# Tuning a nanobody against a nuclear transport factor 2 family protein

The starting design was a 119-residue nanobody, set against a nuclear transport factor 2 family protein from Hyphomicrobiales (possibly one domain of it). All structures and binding effects here are a prediction model's reasonable guesses, and none was measured.

Target: MNDVKILNAEELLLRSLELLPRDLDTWVALFAEDAVFELPYAGTFDAPTRRDGREAILGGMTWFMSLINDLKIGDVTVHTVAGRDAVVAEYAATGKMSANGRSFDQIYIVRVEARDGLIIHFTEYFDTLRFKNHLEG

Starting nanobody: QVQLVESGGGLVQAGGSLRLSCTASGRTFGNTANAWFRQAPGKEREFLATVAWNDGYEYYMDSVKGRFTISRDKGKNTVYLQMDSLKPEDTAVYYCTAFPRSPGNKLYWGQGTQVTVSS

Structure prediction before any mutation:
Amino acid sequence: MNDVKILNAEELLLRSLELLPRDLDTWVALFAEDAVFELPYAGTFDAPTRRDGREAILGGMTWFMSLINDLKIGDVTVHTVAGRDAVVAEYAATGKMSANGRSFDQIYIVRVEARDGLIIHFTEYFDTLRFKNHLEG
Amino acid sequence: QVQLVESGGGLVQAGGSLRLSCTASGRTFGNTANAWFRQAPGKEREFLATVAWNDGYEYYMDSVKGRFTISRDKGKNTVYLQMDSLKPEDTAVYYCTAFPRSPGNKLYWGQGTQVTVSS
Repeated sequence: MNDVKILNAEELLLRSLELLPRDLDTWVALFAEDAVFELPYAGTFDAPTRRDGREAILGGMTWFMSLINDLKIGDVTVHTVAGRDAVVAEYAATGKMSANGRSFDQIYIVRVEARDGLIIHFTEYFDTLRFKNHLEG
Repeated sequence: QVQLVESGGGLVQAGGSLRLSCTASGRTFGNTANAWFRQAPGKEREFLATVAWNDGYEYYMDSVKGRFTISRDKGKNTVYLQMDSLKPEDTAVYYCTAFPRSPGNKLYWGQGTQVTVSS
């Protein structure tokens, strides 16, 4: 008999941050098939603000990860949401731009909601000016 | 393992067009993200545009949006960069990349193709 651990929202978030730099296919499997990934501020950068389903989520993250080498995530602080399988978290990321090796850095606030051991909704807020400045050089 | 070969570069007059090709061997593009970068003389390499093959998401930097278009031919395992309304400032070596996701999240680079836009 195999024991199956059902991860809560905090555990899913932390696992996702561990996987993101190394294994996007395993990372996206943390999401429900019909999960939603939102980037509410991305519209000011002309990027999509919502992706529905694993395939769209994987495509967007594959694009992002192609731009950054040596991604490291740290300074994680997690806040549980009372009465829900959900968390709000803050964390930072560093790395190097694939184009020219210059430093990349970013700070995040995210909301992660889970159900039945899978992420059903992931909302990410990031510094859009900082990201645009890194792309432009 | 992916090997990428760019072609289609050359000399063109300002206002003209070129289509660059990037052909992969070893793997298909069907589960990758592809991007184009360029490096002008004396400048750092810059990102231009990308496409994710599994959902077709495309993103273009403002400097090339509306002038450059990514496209693909899955049967030829090839991605293209159509460059219209070329300017002397577009003179650079152009590189394609592929990002096959697993394992290791590794970005692969082509050797580059020279584009020269005469005034």

Numbering is sequential along each chain, with no antibody scheme applied. The binder's three CDRs gathered around the target helix bearing Thr62 and Trp63. CDR2 also reached the target's Phe45 and Pro48, while CDR3 extended to its stretch from Leu20 to Asp25. The binder's framework met the target around Ala99 and Leu135. Each trial made one change to the current lead, the best design up to that point.

## CDR3 and CDR2 along the central helix

Trial 1 changed the binder's arginine 101 to alanine. The arginine had lain against the target's Leu24, Leu58 and Thr62 and formed a salt bridge with its Asp25. The variant was predicted to grip more tightly than the starting design and became the current lead. Ala101 kept only the Leu58 contact, and the binder's Asn31 now met that leucine too. Fitting a long, charged side chain beside these leucines may have cost more than the salt bridge repaid.

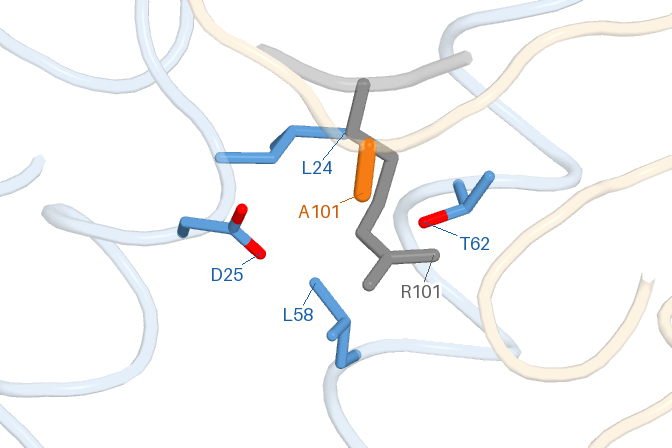
Arginine 101 to alanine, with the old side chain in gray, the new one in orange and the target's Leu24, Asp25, Leu58 and Thr62 in blue. Throughout, dashed lines are the polar contacts of just the one model drawn; a bond that most other predictions lack is treated as absent in the text.

Trial 2 changed tyrosine 57, which rested on the target's Ala47, Pro48 and Trp63, to phenylalanine. Against the current lead, this left predicted binding essentially unchanged, and tyrosine stayed. Phe57 still covered Pro48 and Trp63, suggesting that the ring mattered more than its hydroxyl.

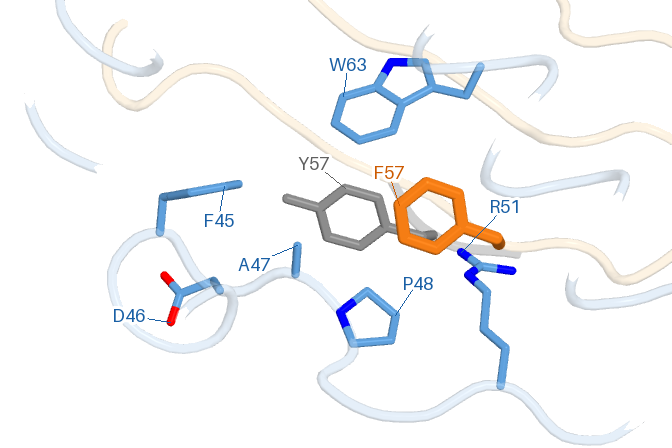
Tyrosine 57 to phenylalanine, near the target's Ala47, Pro48 and Trp63.

Trial 3 changed alanine 52, which only grazed the target's Gly59 and Trp63, to leucine. With this applied, predicted binding was greatly enhanced, and the variant became the current lead. Leu52 settled against both residues. Glycine has no side chain and leaves a hollow on a helix surface, which the leucine probably filled.

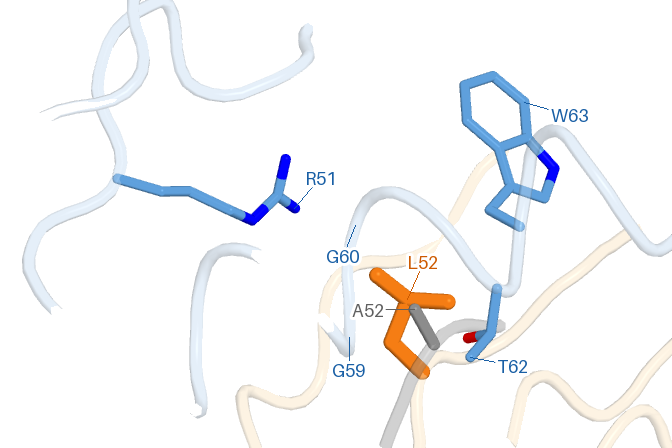
Alanine 52 to leucine, near the target's Gly59 and Trp63.

Trial 4 changed alanine 101, in contact with the target's Leu58, to serine. The modelled interface was about as stable as before, so alanine remained. Ser101 added contact with the target's Leu24 and a hydrogen bond to its Asp25. Small size seemed to be what counted, with the new bond perhaps just offsetting the water stripped from the hydroxyl.

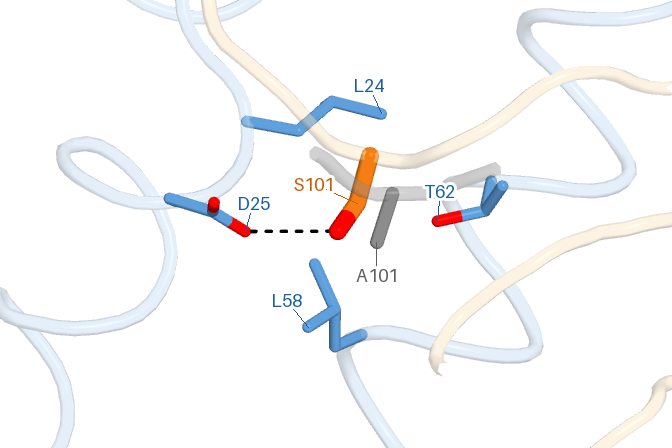
Alanine 101 to serine, near the target's Leu24, Asp25 and Leu58.

Trial 5 changed leucine 52, seated on the target's Gly59 and Trp63, to phenylalanine. The binder was expected to grip more loosely than the current lead, and leucine stayed. Phe52 kept those contacts and also reached the target's Arg51 and Gly60. Despite touching more, the rigid ring was probably too large for the hollow.

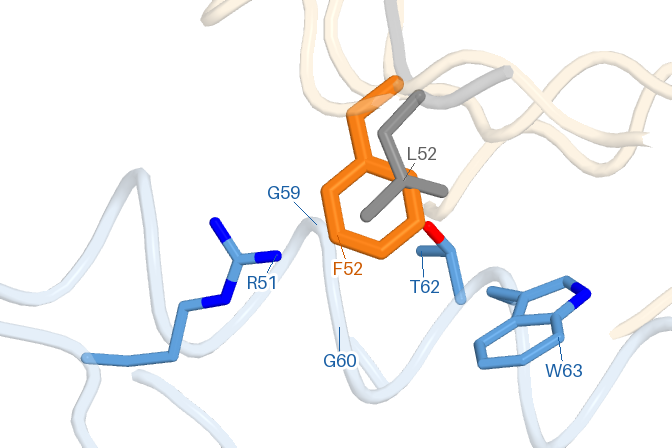
Leucine 52 to phenylalanine, near the target's Arg51, Gly59, Gly60 and Trp63.

## The CDR3 loop and CDR1

Trial 6 changed asparagine 105 to isoleucine. The asparagine had hydrogen-bonded to the target's backbone at Leu20, Pro21 and Leu24 and leaned on its Arg22. Against the current lead, the prediction was for a much poorer binder, and the change was dropped. Ile105 touched the target's Leu24 and Met65 instead, and the binder's Ala101 lost the target's Leu58. A side chain branched close to the backbone may have shifted CDR3 while offering little in place of the hydrogen bonds.

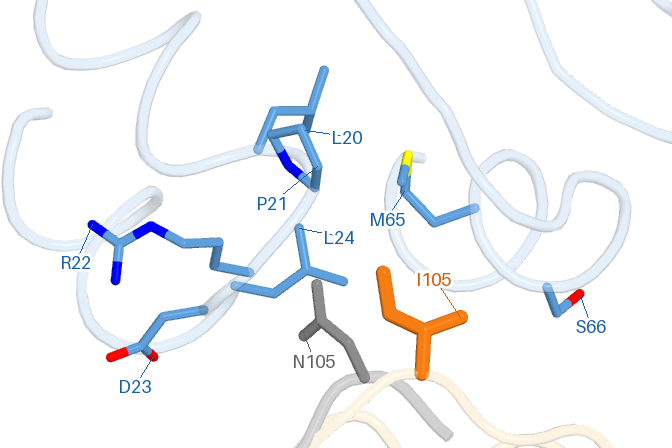
Asparagine 105 to isoleucine, near the target's Leu20 to Leu24 and Met65.

Trial 7 changed alanine 33, which sat against the target's Thr62 and Trp63, to valine. Predicted binding was sharply reduced, so alanine was kept. Val33 touched the same residues, but in CDR3 the binder's Asn105 and Leu107 lost the target's Arg22 and Ser66, respectively. The spot was probably already full, and the extra methyl groups may have wedged the surfaces apart.

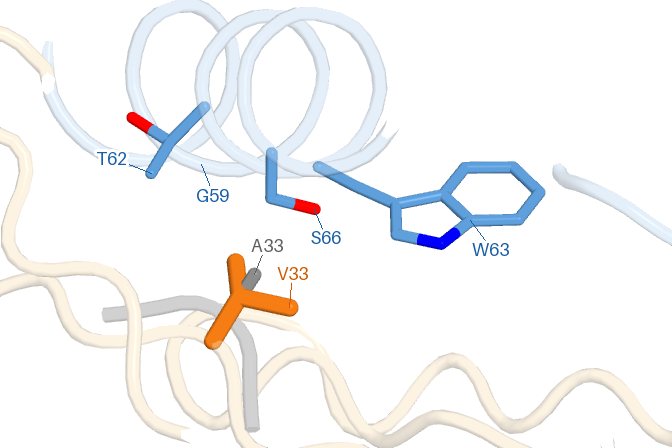
Alanine 33 to valine, near the target's Thr62 and Trp63.

## The CDR2 strands around the target's Trp63

Trial 8 changed tyrosine 59, which lay against the target's Phe45, Trp63 and Leu135, to methionine. The computed interface was far less stable, and the change was discarded. Met59 retained Phe45 and Trp63 but lost Leu135. A thin, flexible chain was presumably a poor substitute for a flat ring among these aromatic neighbors.

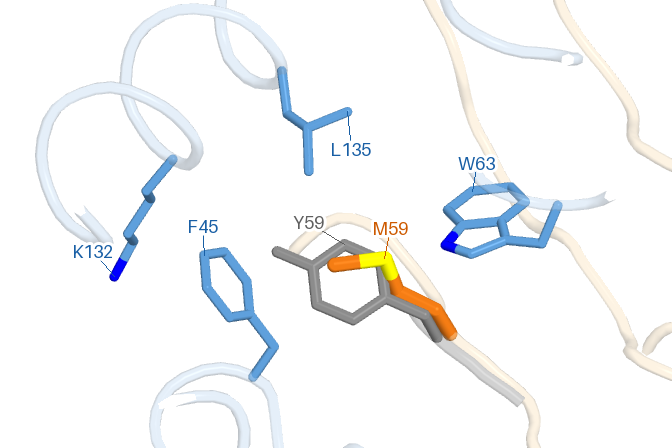
Tyrosine 59 to methionine, near the target's Phe45, Trp63 and Leu135.

Trial 9 changed tyrosine 57, then touching the target's Pro48 and Trp63, to tryptophan. This design was predicted to hold the target more tightly and took over as the current lead. Trp57 spanned the target's Ala47 as well as Pro48 and Trp63, although the binder's Leu52 gave up its own contact with Trp63. Since phenylalanine had merely matched tyrosine, the gain likely came from the broader ring covering more nonpolar surface.

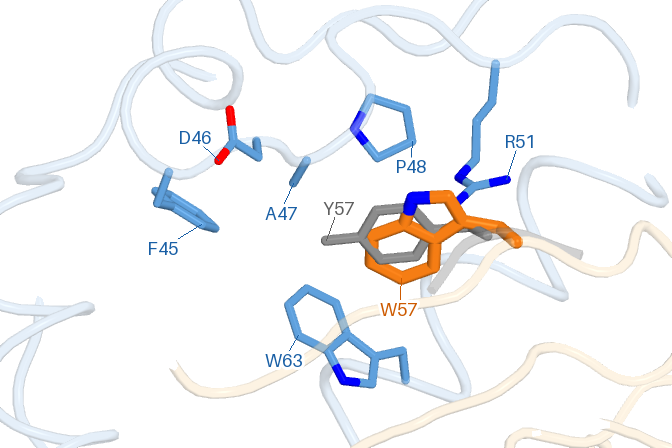
Tyrosine 57 to tryptophan, near the target's Ala47, Pro48 and Trp63.

Trial 10 changed threonine 50, a neighbor of the target's Trp63, to proline. Compared with the current lead, it was modelled as a far weaker binder and was set aside. Pro50 still touched Trp63, but the binder's Leu52 slipped off the target's Gly59. Proline lacks a backbone NH and restricts the chain, so it may have distorted the strand carrying that leucine.

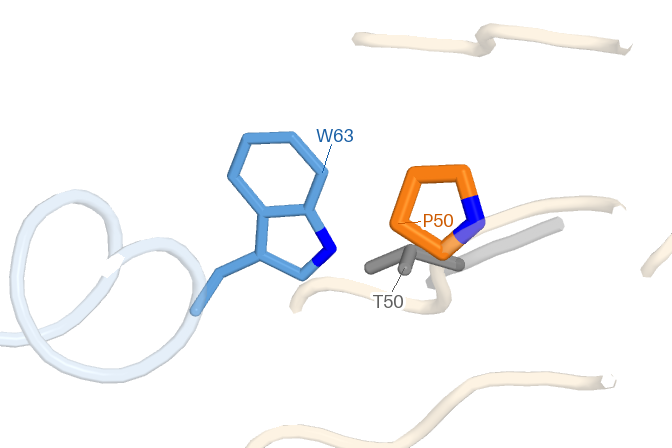
Threonine 50 to proline, beside the target's Trp63.

Trial 11 changed leucine 52, now resting on the target's Gly59, to valine. With valine in place, expected binding was reduced, and leucine stayed. Val52 met both Gly59 and the target's Trp63, while the binder's Tyr59 lost touch with that tryptophan. The contacts gave no clear explanation, but the shorter valine may have filled the hollow less well.

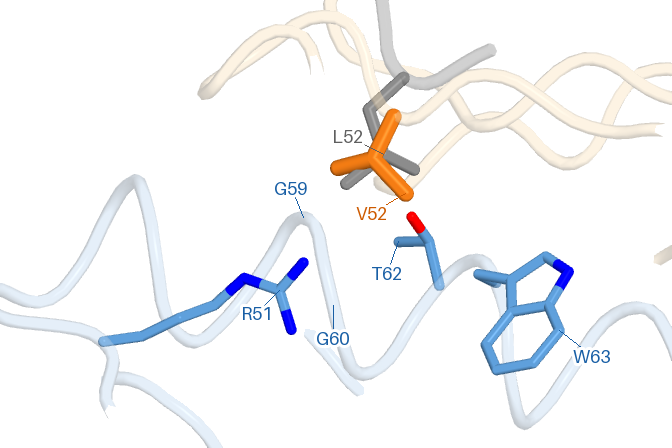
Leucine 52 to valine, near the target's Gly59 and Trp63.

Trial 12 changed threonine 50, still against the target's Trp63, to asparagine. The interface came out about equally stable in the prediction, and threonine was retained. Asn50 kept the Trp63 contact. Unlike proline, another small polar residue could presumably leave the strand's backbone intact.

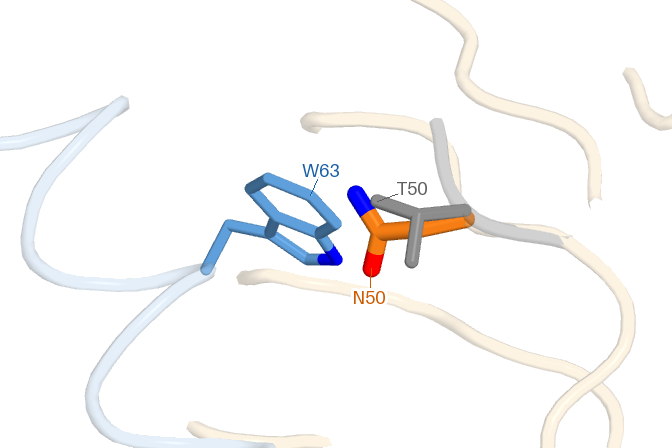
Threonine 50 to asparagine, beside the target's Trp63.

## CDR3 beside the target's Arg22 loop

Trial 13 changed asparagine 105 to methionine, replacing a residue that touched the target's Arg22 and hydrogen-bonded to its backbone at Leu20, Pro21 and Leu24. The predicted grip was about as tight as the current lead's, so asparagine stayed. Met105 lay along the target's Pro21 through Leu24 and reached its Met65. The hydrogen bonds thus appeared replaceable, provided the side chain could follow the loop, as flexible methionine seemingly could and branched isoleucine could not.

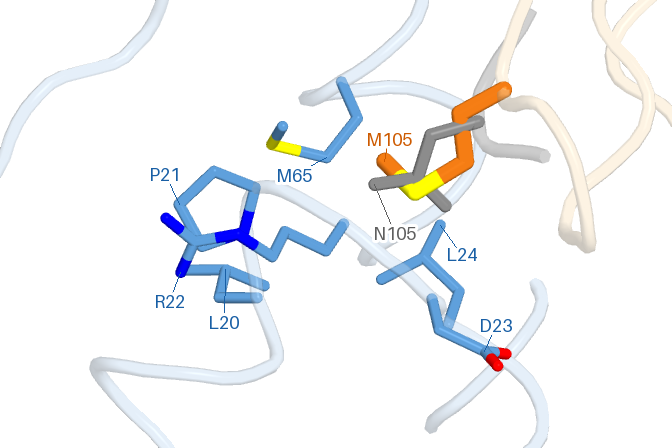
Asparagine 105 to methionine, near the target's Pro21 to Leu24 and Met65.

Trial 14 changed serine 102, which leaned on the target's Asp25, to glycine. This left the binder predicted to be about level with the current lead and was not carried forward. Gly102 only skimmed the target's Arg22 through Asp25, while the binder's Gly104 gained a backbone hydrogen bond with Arg22. Either the serine contributed little or the new bond made up for it.

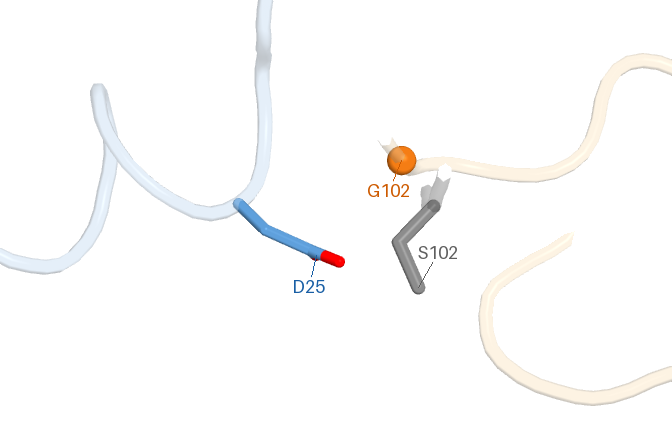
Serine 102 to glycine, beside the target's Asp25.

## From CDR2 to the base of CDR3

Trial 15 changed leucine 52, lying on the target's Gly59, to phenylalanine again, this time with the binder's Trp57 present. Computed binding was greatly reduced, and leucine was kept. Phe52 met the target's Gly60 and Trp63 instead of Gly59, and the binder's Ala33 came away from the target's Thr62 and Trp63. The nearby Trp57 may have left even less room for a ring than before.

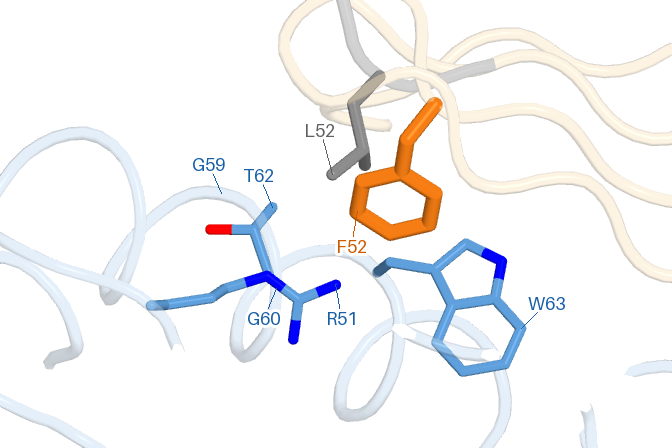
Leucine 52 to phenylalanine, near the target's Gly59, Gly60, Thr62 and Trp63.

Trial 16 changed asparagine 54, hydrogen-bonded to the target's Glu55, to tyrosine. The interface was modelled as roughly as stable as before, and the current lead stood. Tyr54 rested against the target's Glu55 and Ala56, apparently an even trade of a hydrogen bond for surface contact.

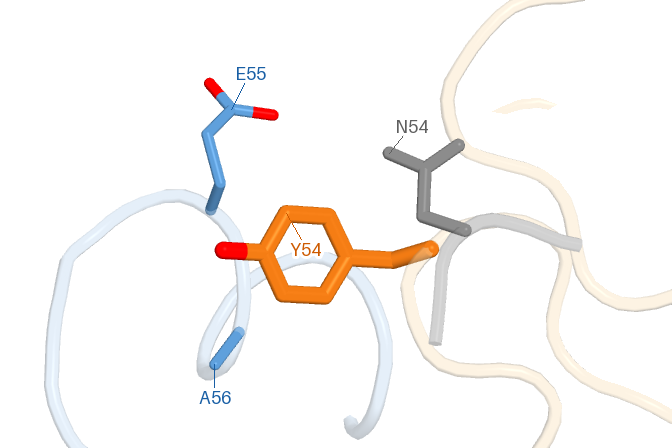
Asparagine 54 to tyrosine, near the target's Glu55 and Ala56.

Trial 17 changed tyrosine 59 to asparagine. In the current lead, the tyrosine touched the target's Phe45 and Trp63 and hydrogen-bonded to the Phe45 backbone. The variant was expected to grip far more loosely and was dropped. Asn59 preserved the hydrogen bond but no longer nestled against either aromatic residue. Taken with the methionine result, this pointed to the ring as tyrosine's main contribution.

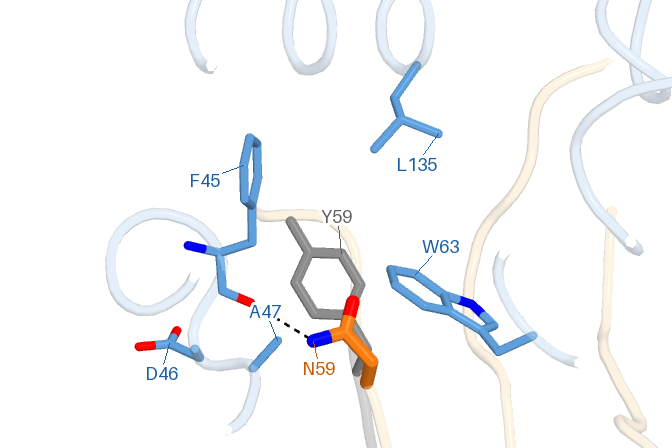
Tyrosine 59 to asparagine, near the target's Phe45 and Trp63.

Trial 18 changed phenylalanine 99, which covered the target's Thr62, Met65 and Ser66, to aspartate. Against the current lead, this was predicted to give a much poorer binder, so phenylalanine remained. Asp99 reached only Thr62, and the binder's Ala33 lost its hold on that residue. The change likely both uncovered the helix face and placed a charge where it had no partner.

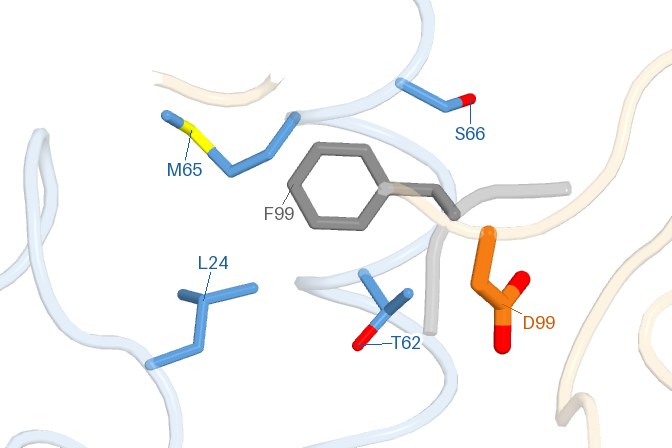
Phenylalanine 99 to aspartate, near the target's Thr62, Met65 and Ser66.

## The overall design and what the target wants

The best design was the one from trial 9, combining arginine 101 to alanine, alanine 52 to leucine and tyrosine 57 to tryptophan. It was predicted to bind far better than the starting design, with a confidently modelled interface.

Final nanobody: QVQLVESGGGLVQAGGSLRLSCTASGRTFGNTANAWFRQAPGKEREFLATVLWNDGWEYYMDSVKGRFTISRDKGKNTVYLQMDSLKPEDTAVYYCTAFPASPGNKLYWGQGTQVTVSS

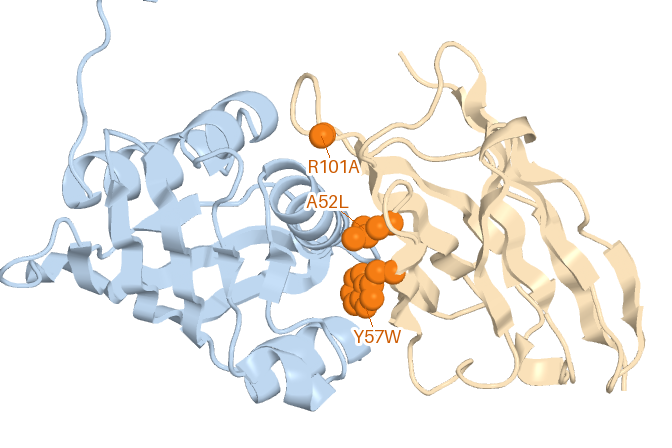
The whole final complex, with the target in pale blue, the binder in pale orange and the side chains that differ from the start as orange spheres.

The predictions favored a closely fitted, largely nonpolar cover over the target's helix from Leu58 to Ser66 and its neighboring Phe45 and Pro48. On the binder, that meant leucine at 52 over the target's Gly59, tryptophan at 57 over its Pro48, tyrosine at 59 between its Phe45 and Trp63, and phenylalanine at 99 against its Met65. Small residues were favored alongside these: alanine at binder position 33, and alanine or serine at 101.

The binder's polar positions allowed more choice, with predicted binding holding up for asparagine at 50, tyrosine at 54, glycine at 102 or methionine at 105. Its framework contacts were not tested.

The predictions argued against extra bulk at 33, a long charged chain at 101, anything tried at 52 that was smaller or larger than leucine, proline at 50, isoleucine at 105, and giving up the rings at 59 or 99. Fit appeared to matter more to this target than an added hydrogen bond or salt bridge.